# Fitting a small helical binder to phosphoglycerate mutase

The surface we are looking at, on a phosphoglycerate mutase from Bacillales, is a largely hydrophobic helix with a rim rich in arginines. A 68-residue minibinder covered it, and each mutant was built on the best design so far. Every structure and every shift in binding here came from computation, and none from measurement.

The target's sequence: MKIGLVRHFKVKRGLPAKGWMSGEELTRWFTEYDQSEVEIGTTEMNGIQWQRCYASDMPRARITAQTIHSGPIRYMEGLREIPYPAFERISQRRLPIIGWLLWMRAAWLLGHGAFQESRAGVRARAARVVDEITAEGDGVNILLVGHAAFMQELSRELRRRGFKGPRFRRAANGQLYLFERQG

The starting binder's sequence: MSEEEKKLFELMKQIESELNDGEGVEDMRELFMEEVEEMKENGEDYEEFKTHLEELLEFIKEYKKKKQ

This is the structural model for those sequences.
Amino acid sequence: MKIGLVRHFKVKRGLPAKGWMSGEELTRWFTEYDQSEVEIGTTEMNGIQWQRCYASDMPRARITAQTIHSGPIRYMEGLREIPYPAFERISQRRLPIIGWLLWMRAAWLLGHGAFQESRAGVRARAARVVDEITAEGDGVNILLVGHAAFMQELSRELRRRGFKGPRFRRAANGQLYLFERQG
Amino acid sequence: MSEEEKKLFELMKQIESELNDGEGVEDMRELFMEEVEEMKENGEDYEEFKTHLEELLEFIKEYKKKKQ
């Protein structure tokens, strides 16, 4: 059984390349990011026929799935990105983007209340997604189009279920990550 | 490497150590190195970033104490 994970195409409003930001500025940046268009690209599908495609219902994932898959697509709220925290509740300082990323990672791992969805909740959501996509049989190849942070949780769940696949630090936009379970 | 750069990397290692519960922050190490290099190229003062890392380390230690 093959499961392919694809992160949505690059959003035209990419990460800030330079500069230091407050939590309010970062919140505004994420709001603009969520409203932004994607740079339409291509995904190398490795010559695999994908019988089913599921995608996050967020616009950037919808467009990506529609671009790379010609068959029916099932949109799932369960494939949505992990919601970003209330940054102002984490720090009052202006920080470079890596400073915010480190703080977010620490707050996430420690279960800080600024996050709307807990670490356990995200893990359970990933498990439900894998249950749903595998419930109809293991003889089909399944394409999932989603988001970077949640794809990490999905990749962990797939490995827990006996799938083998690449490790990735940050999923590249529009890149296929192939997971296979030995039959 | 300057003494200021060494201090930033030492703080990063301490943060990694405190968060090493099987997932940690090792995937962010390259991004951290890129940011420090960018600060060096731009002639930026590391002091504010160092203060942030110290505050983050203190936050992690305090939060772990509460959970125990």

At the outset, the binder's second helix lay against the target's Ile98, Leu102 and Arg105, while its third ran past the target's Trp103 and Leu110.

## The Trp103 patch and the Arg169 rim

The swap p.Phe59Lys, in the binder's third helix, was expected to weaken binding. Phenylalanine had rested against the target's Trp103, Leu110 and His112, whereas lysine reached only Trp103. A flexible, charged chain was probably a poor substitute for a ring on this patch, and phenylalanine stayed.

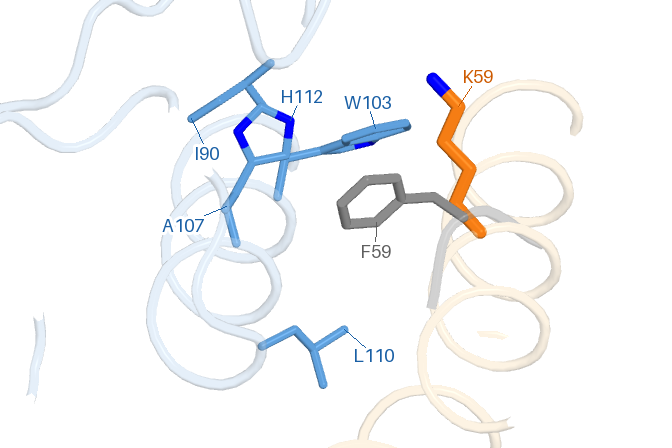
The p.Phe59Lys swap, old side chain gray and new orange, with target residues including Trp103, Leu110 and His112 in blue. Each close-up shows one of several predicted models, with close polar atoms joined by dashes; the text counts only contacts that most of the models share.

Judged against the starting design, the p.Glu30Val mutant's predicted hold on the target was firmer. This second-helix glutamate had no steady partner, but valine settled against the target's Arg169. Arginine offers a hydrocarbon stem as well as a charge, which may explain the gain, although contacts also shifted elsewhere. The swap was carried forward.

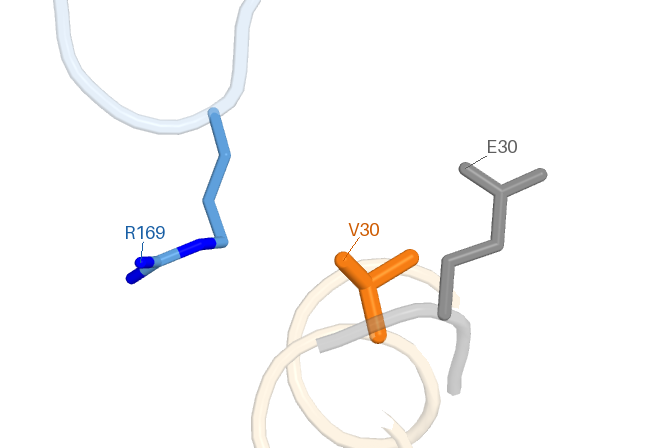
The p.Glu30Val swap beside target Arg169, with the old binder overlaid on the new pose.

What happened to modelled binding with p.Phe59Trp was that it went up. In the best design so far, phenylalanine touched only the target's Trp103; tryptophan also reached Ala107, Leu110 and His112. The broader ring apparently covered the patch that lysine had left open, and it was kept.

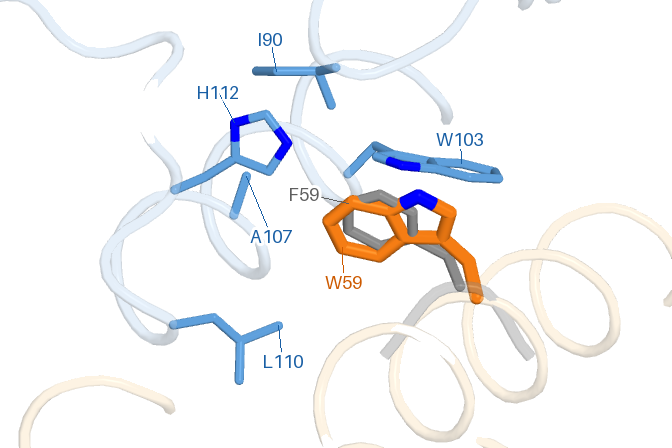
The p.Phe59Trp swap among target Trp103, Ala107, Leu110 and His112.

Introduced into the best design so far, p.Val30Asp and p.His52Leu produced a predicted gain in binding. Aspartate stayed against the target's Arg169 and added a salt bridge. In the third helix, leucine retained histidine's contact with the target's Pro96 and added Gly99 and Trp103, a nonpolar setting that plausibly suited it. Either swap could have been responsible, and both went forward.

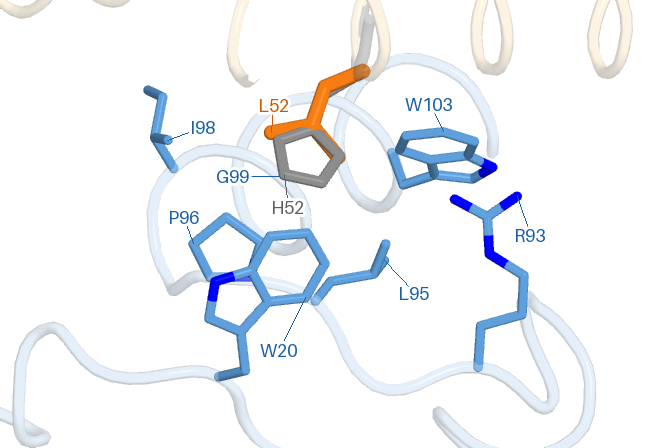
The p.His52Leu swap near target Pro96, Gly99 and Trp103.

## Around the target's Arg105 and Ile98

Now, when it came to p.Asp27His with p.Met28Trp, computed binding got worse. On the second helix, histidine replaced a salt bridge to the target's Arg105 with a hydrogen bond. Tryptophan kept methionine's target partners, Leu102, Arg105 and Ala106, and hydrogen-bonded to the Leu102 backbone. The lost charge pairing or the added bulk may have been the cost, and neither swap was kept.

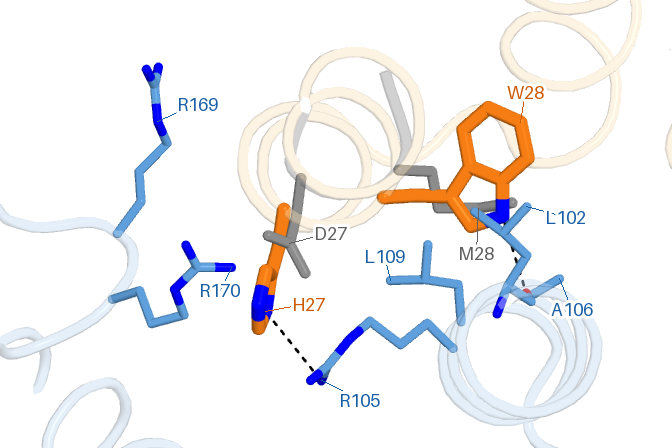
The p.Asp27His and p.Met28Trp swaps near target Leu102, Arg105 and Ala106.

When p.Asp30Pro and p.Glu35Tyr were introduced into the best design so far, predicted binding declined. Proline still touched the target's Arg169 but formed no salt bridge, and tyrosine lay against the target's Ile98, as glutamate had. Proline may have strained the second helix, though tyrosine's share was unknown. The pair was dropped.

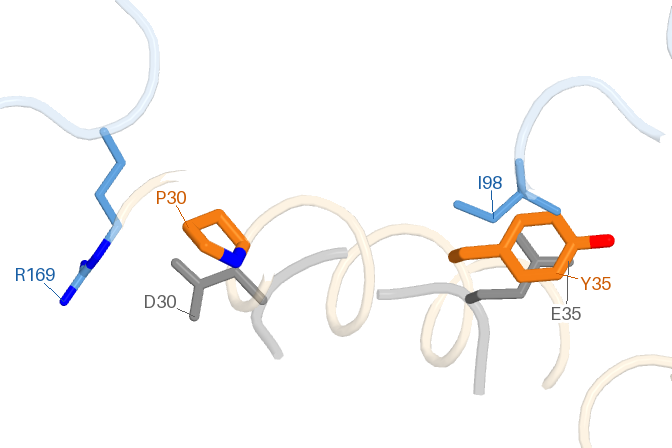
The p.Asp30Pro and p.Glu35Tyr swaps with target Arg169 and Ile98.

The swap p.Asp27Glu was expected to leave binding about as it was. Both acids lay against the target's Arg105 and formed a salt bridge with it, suggesting that either length would serve. Aspartate remained.

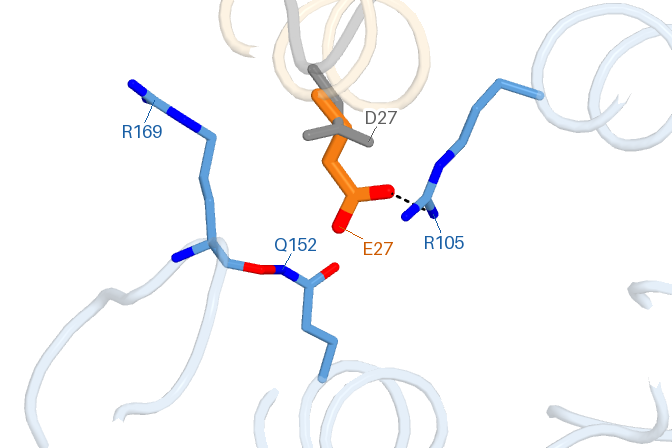
The p.Asp27Glu swap near target Arg105, Gln152 and Arg169.

## Across the central helix and its charged border

Judged against the best design so far, the mutant with p.Val25Glu and p.Leu52Phe had a far looser predicted hold. Valine had only grazed the target's Leu109, while glutamate formed salt bridges with its Arg105 and Arg169. Phenylalanine traded the target's Pro96 for Leu95. The whole binder shifted, and its Asp27 lost the target's Arg105. Perhaps the ring was too bulky, or the new acid competed for that arginine; both were discarded.

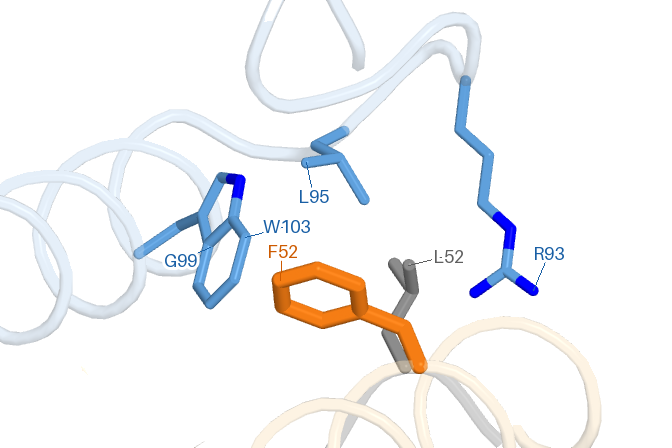
The p.Leu52Phe swap near target Leu95, Gly99 and Trp103, with the old binder overlaid on the new pose.

What happened to computed binding with p.Glu55Gly was that it essentially stayed put. This third-helix glutamate had paired with the target's Arg93 and leaned on its Trp103, and glycine scarcely reached either. Those contacts seemed to add little overall, but with no gain, glutamate stayed.

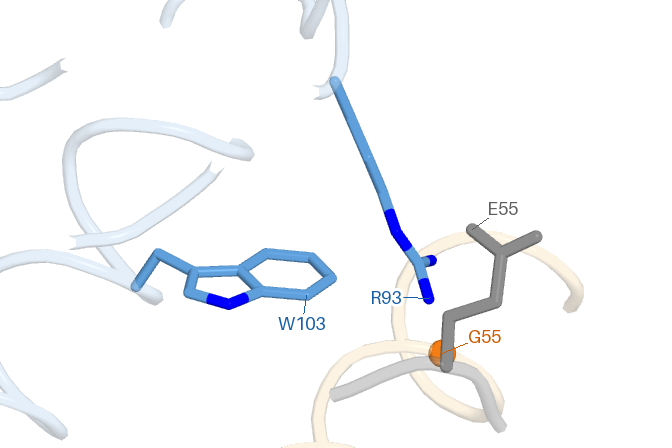
The p.Glu55Gly swap beside target Arg93 and Trp103.

Introduced together, p.Leu52Met and p.Leu56Ile produced no clear change in predicted binding. Methionine gave up the target's Trp103 and picked up Ile98, while isoleucine kept the target's Trp103 but lost Leu102. The area appeared to tolerate some reshuffling of medium-sized nonpolar chains. Both leucines were retained.

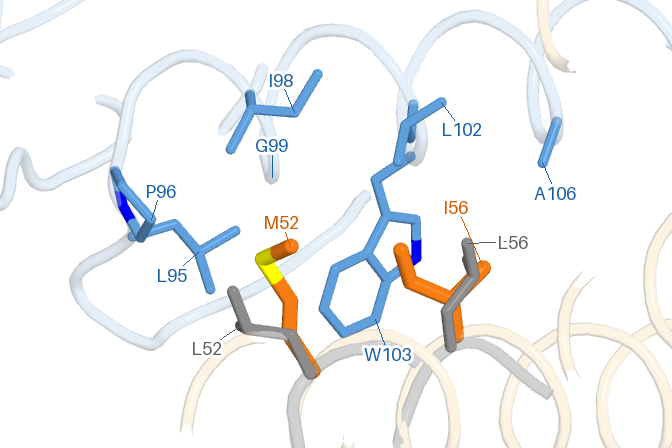
The p.Leu52Met and p.Leu56Ile swaps among target Pro96, Ile98, Leu102 and Trp103.

Now, when it came to p.Asp30Leu with p.Glu55Arg, modelled binding stayed about where it was. Leucine lay against the target's Arg169 and Arg170, without aspartate's salt bridge. The new arginine still touched the target's Trp103 but put a like charge beside its Arg93. Neither original salt bridge therefore looked essential, although the mutant was not adopted.

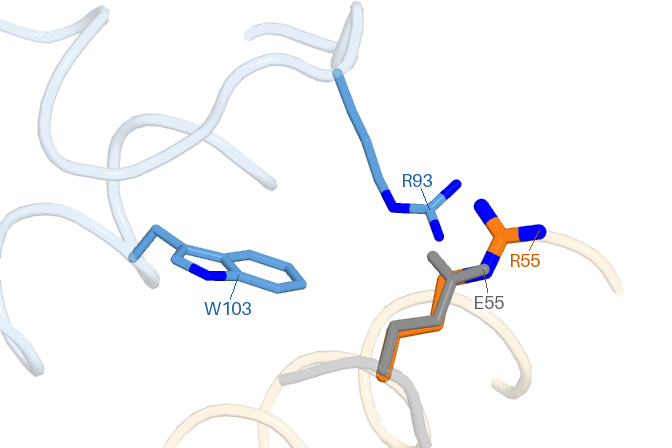
The p.Glu55Arg swap beside target Arg93 and Trp103.

## The edges of the interface

When p.Lys66Ala was introduced, predicted binding held steady. Near the end of the third helix, neither side chain made lasting contact with the target, which probably explained the indifference. Lysine stayed.

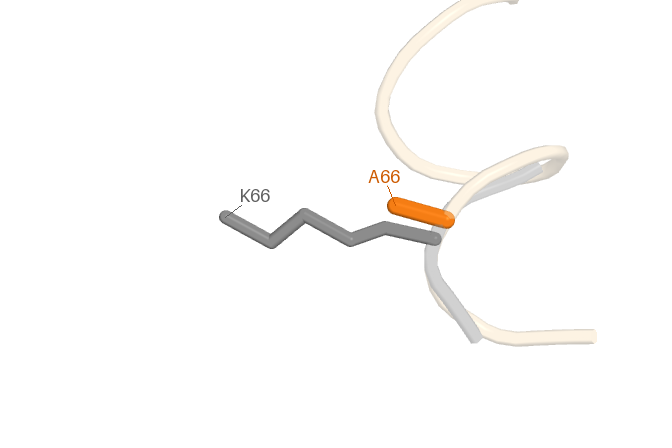
The p.Lys66Ala swap, with no target residue near enough to draw.

Together, p.Asp21Ala and p.Glu35Asp were expected to weaken binding. In a binder loop, Asp21 had touched the target's Leu109 and paired with its Arg119; alanine did neither. The shorter acid at binder position 35 kept the target's Ile98 and gained salt bridges to Arg105 and Arg170. The loop's loss may have outweighed those gains, but the swaps were never tested apart, and both were dropped.

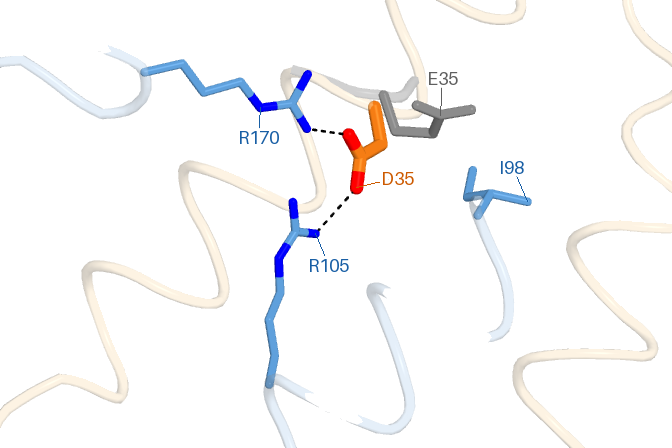
The p.Glu35Asp swap near target Ile98, Arg105 and Arg170, with the old binder overlaid on the new pose.

Judged against the best design so far, the p.Glu48Ser mutant's computed hold was looser. Both third-helix side chains merely brushed the target's Trp20, so local contacts did not explain it. Farther away, the binder's Glu26 and Asp27 lost their salt bridges to the target's Arg169 and Arg105, for no evident reason. Glutamate was retained.

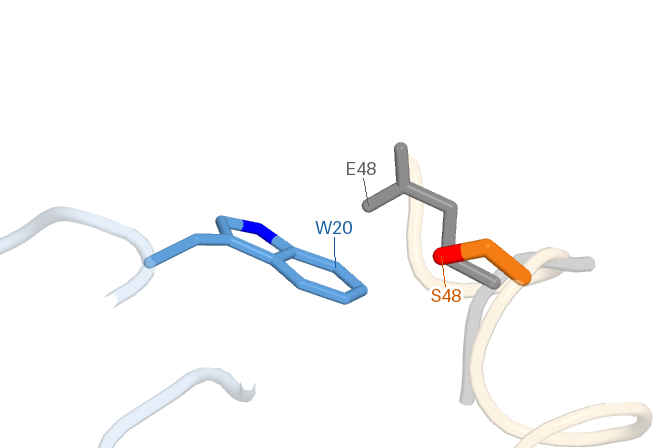
The p.Glu48Ser swap beside target Trp20.

What happened to predicted binding with p.Glu35Arg and p.Glu38Asp was that it hardly moved. Arginine rested on the target's Ile98 just as glutamate had, presumably through its hydrocarbon stem. The shorter acid at binder position 38 lost a salt bridge to the target's Lys18, with no apparent net cost. Neither swap went forward.

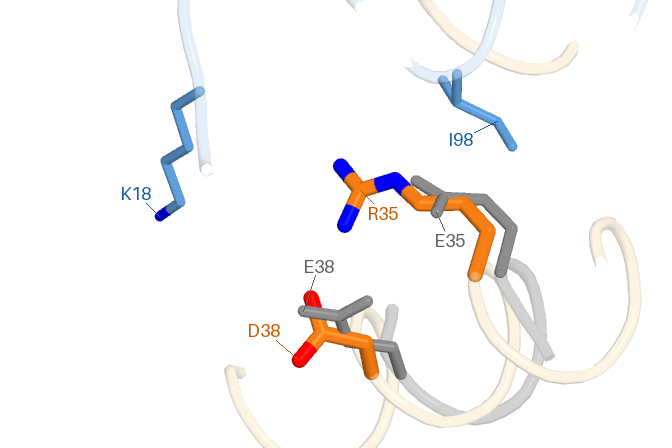
The p.Glu35Arg and p.Glu38Asp swaps with target Ile98 and Lys18.

Introduced into the best design so far, p.Tyr63His produced no net change in modelled binding. The third-helix tyrosine had lain against the target's Leu110 and His112, which histidine only skimmed. New contacts elsewhere, including binder Trp59 with target Ala106, may have compensated. Tyrosine stayed.

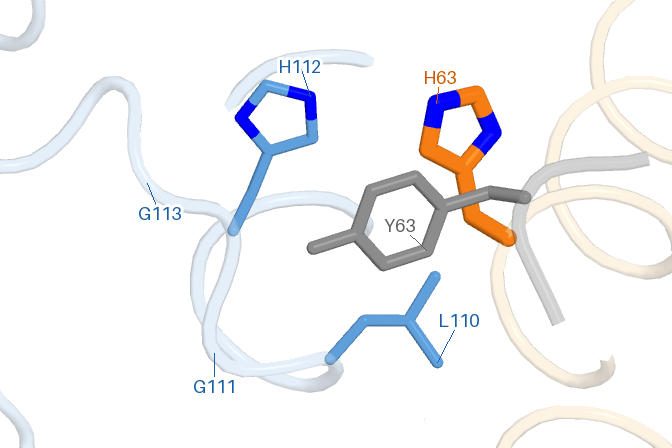
The p.Tyr63His swap near target Leu110 and His112.

## The interface as a whole

The best design overall differed from the start by p.Glu30Asp, p.His52Leu and p.Phe59Trp. It was predicted to bind far better, with a confidently modelled interface.

Its sequence was: MSEEEKKLFELMKQIESELNDGEGVEDMRDLFMEEVEEMKENGEDYEEFKTLLEELLEWIKEYKKKKQ

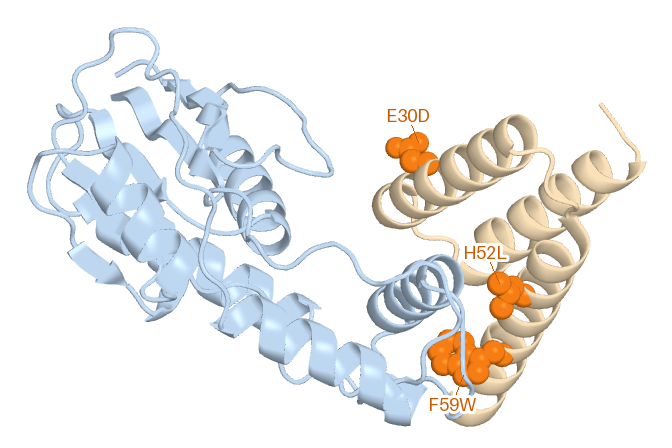
The whole final complex, target pale blue and binder pale orange, with the side chains changed from the start as orange spheres.

So what did this target want? The predictions favored a nonpolar center, with the clearest evidence for a broad aromatic at binder position 59. Tryptophan there spanned the target's Trp103, Ala107, Leu110 and His112 and hydrogen-bonded to its Ile90 backbone. Medium-sized nonpolar chains at binder positions 28, 52 and 56 covered the central helix, alongside Leu31, Phe49 and Ile60.

Around that center, the predictions favored a side chain at binder position 30, acidic or aliphatic, that lay against the target's Arg169. They also supported keeping acids at binder positions 21 and 27, facing the target's Arg119 and Arg105, though that evidence came largely from paired swaps. Glutamate was preferred to serine at binder position 48, while 35 and 38 tolerated one joint change, and 55, 63 and 66 accepted the swaps tried.

The predictions argued against lysine at binder position 59 and, less certainly because each came with another swap, against proline at 30, large rings at 28 or 52, and an extra acid at 25. New salt bridges did not by themselves guarantee better predicted binding.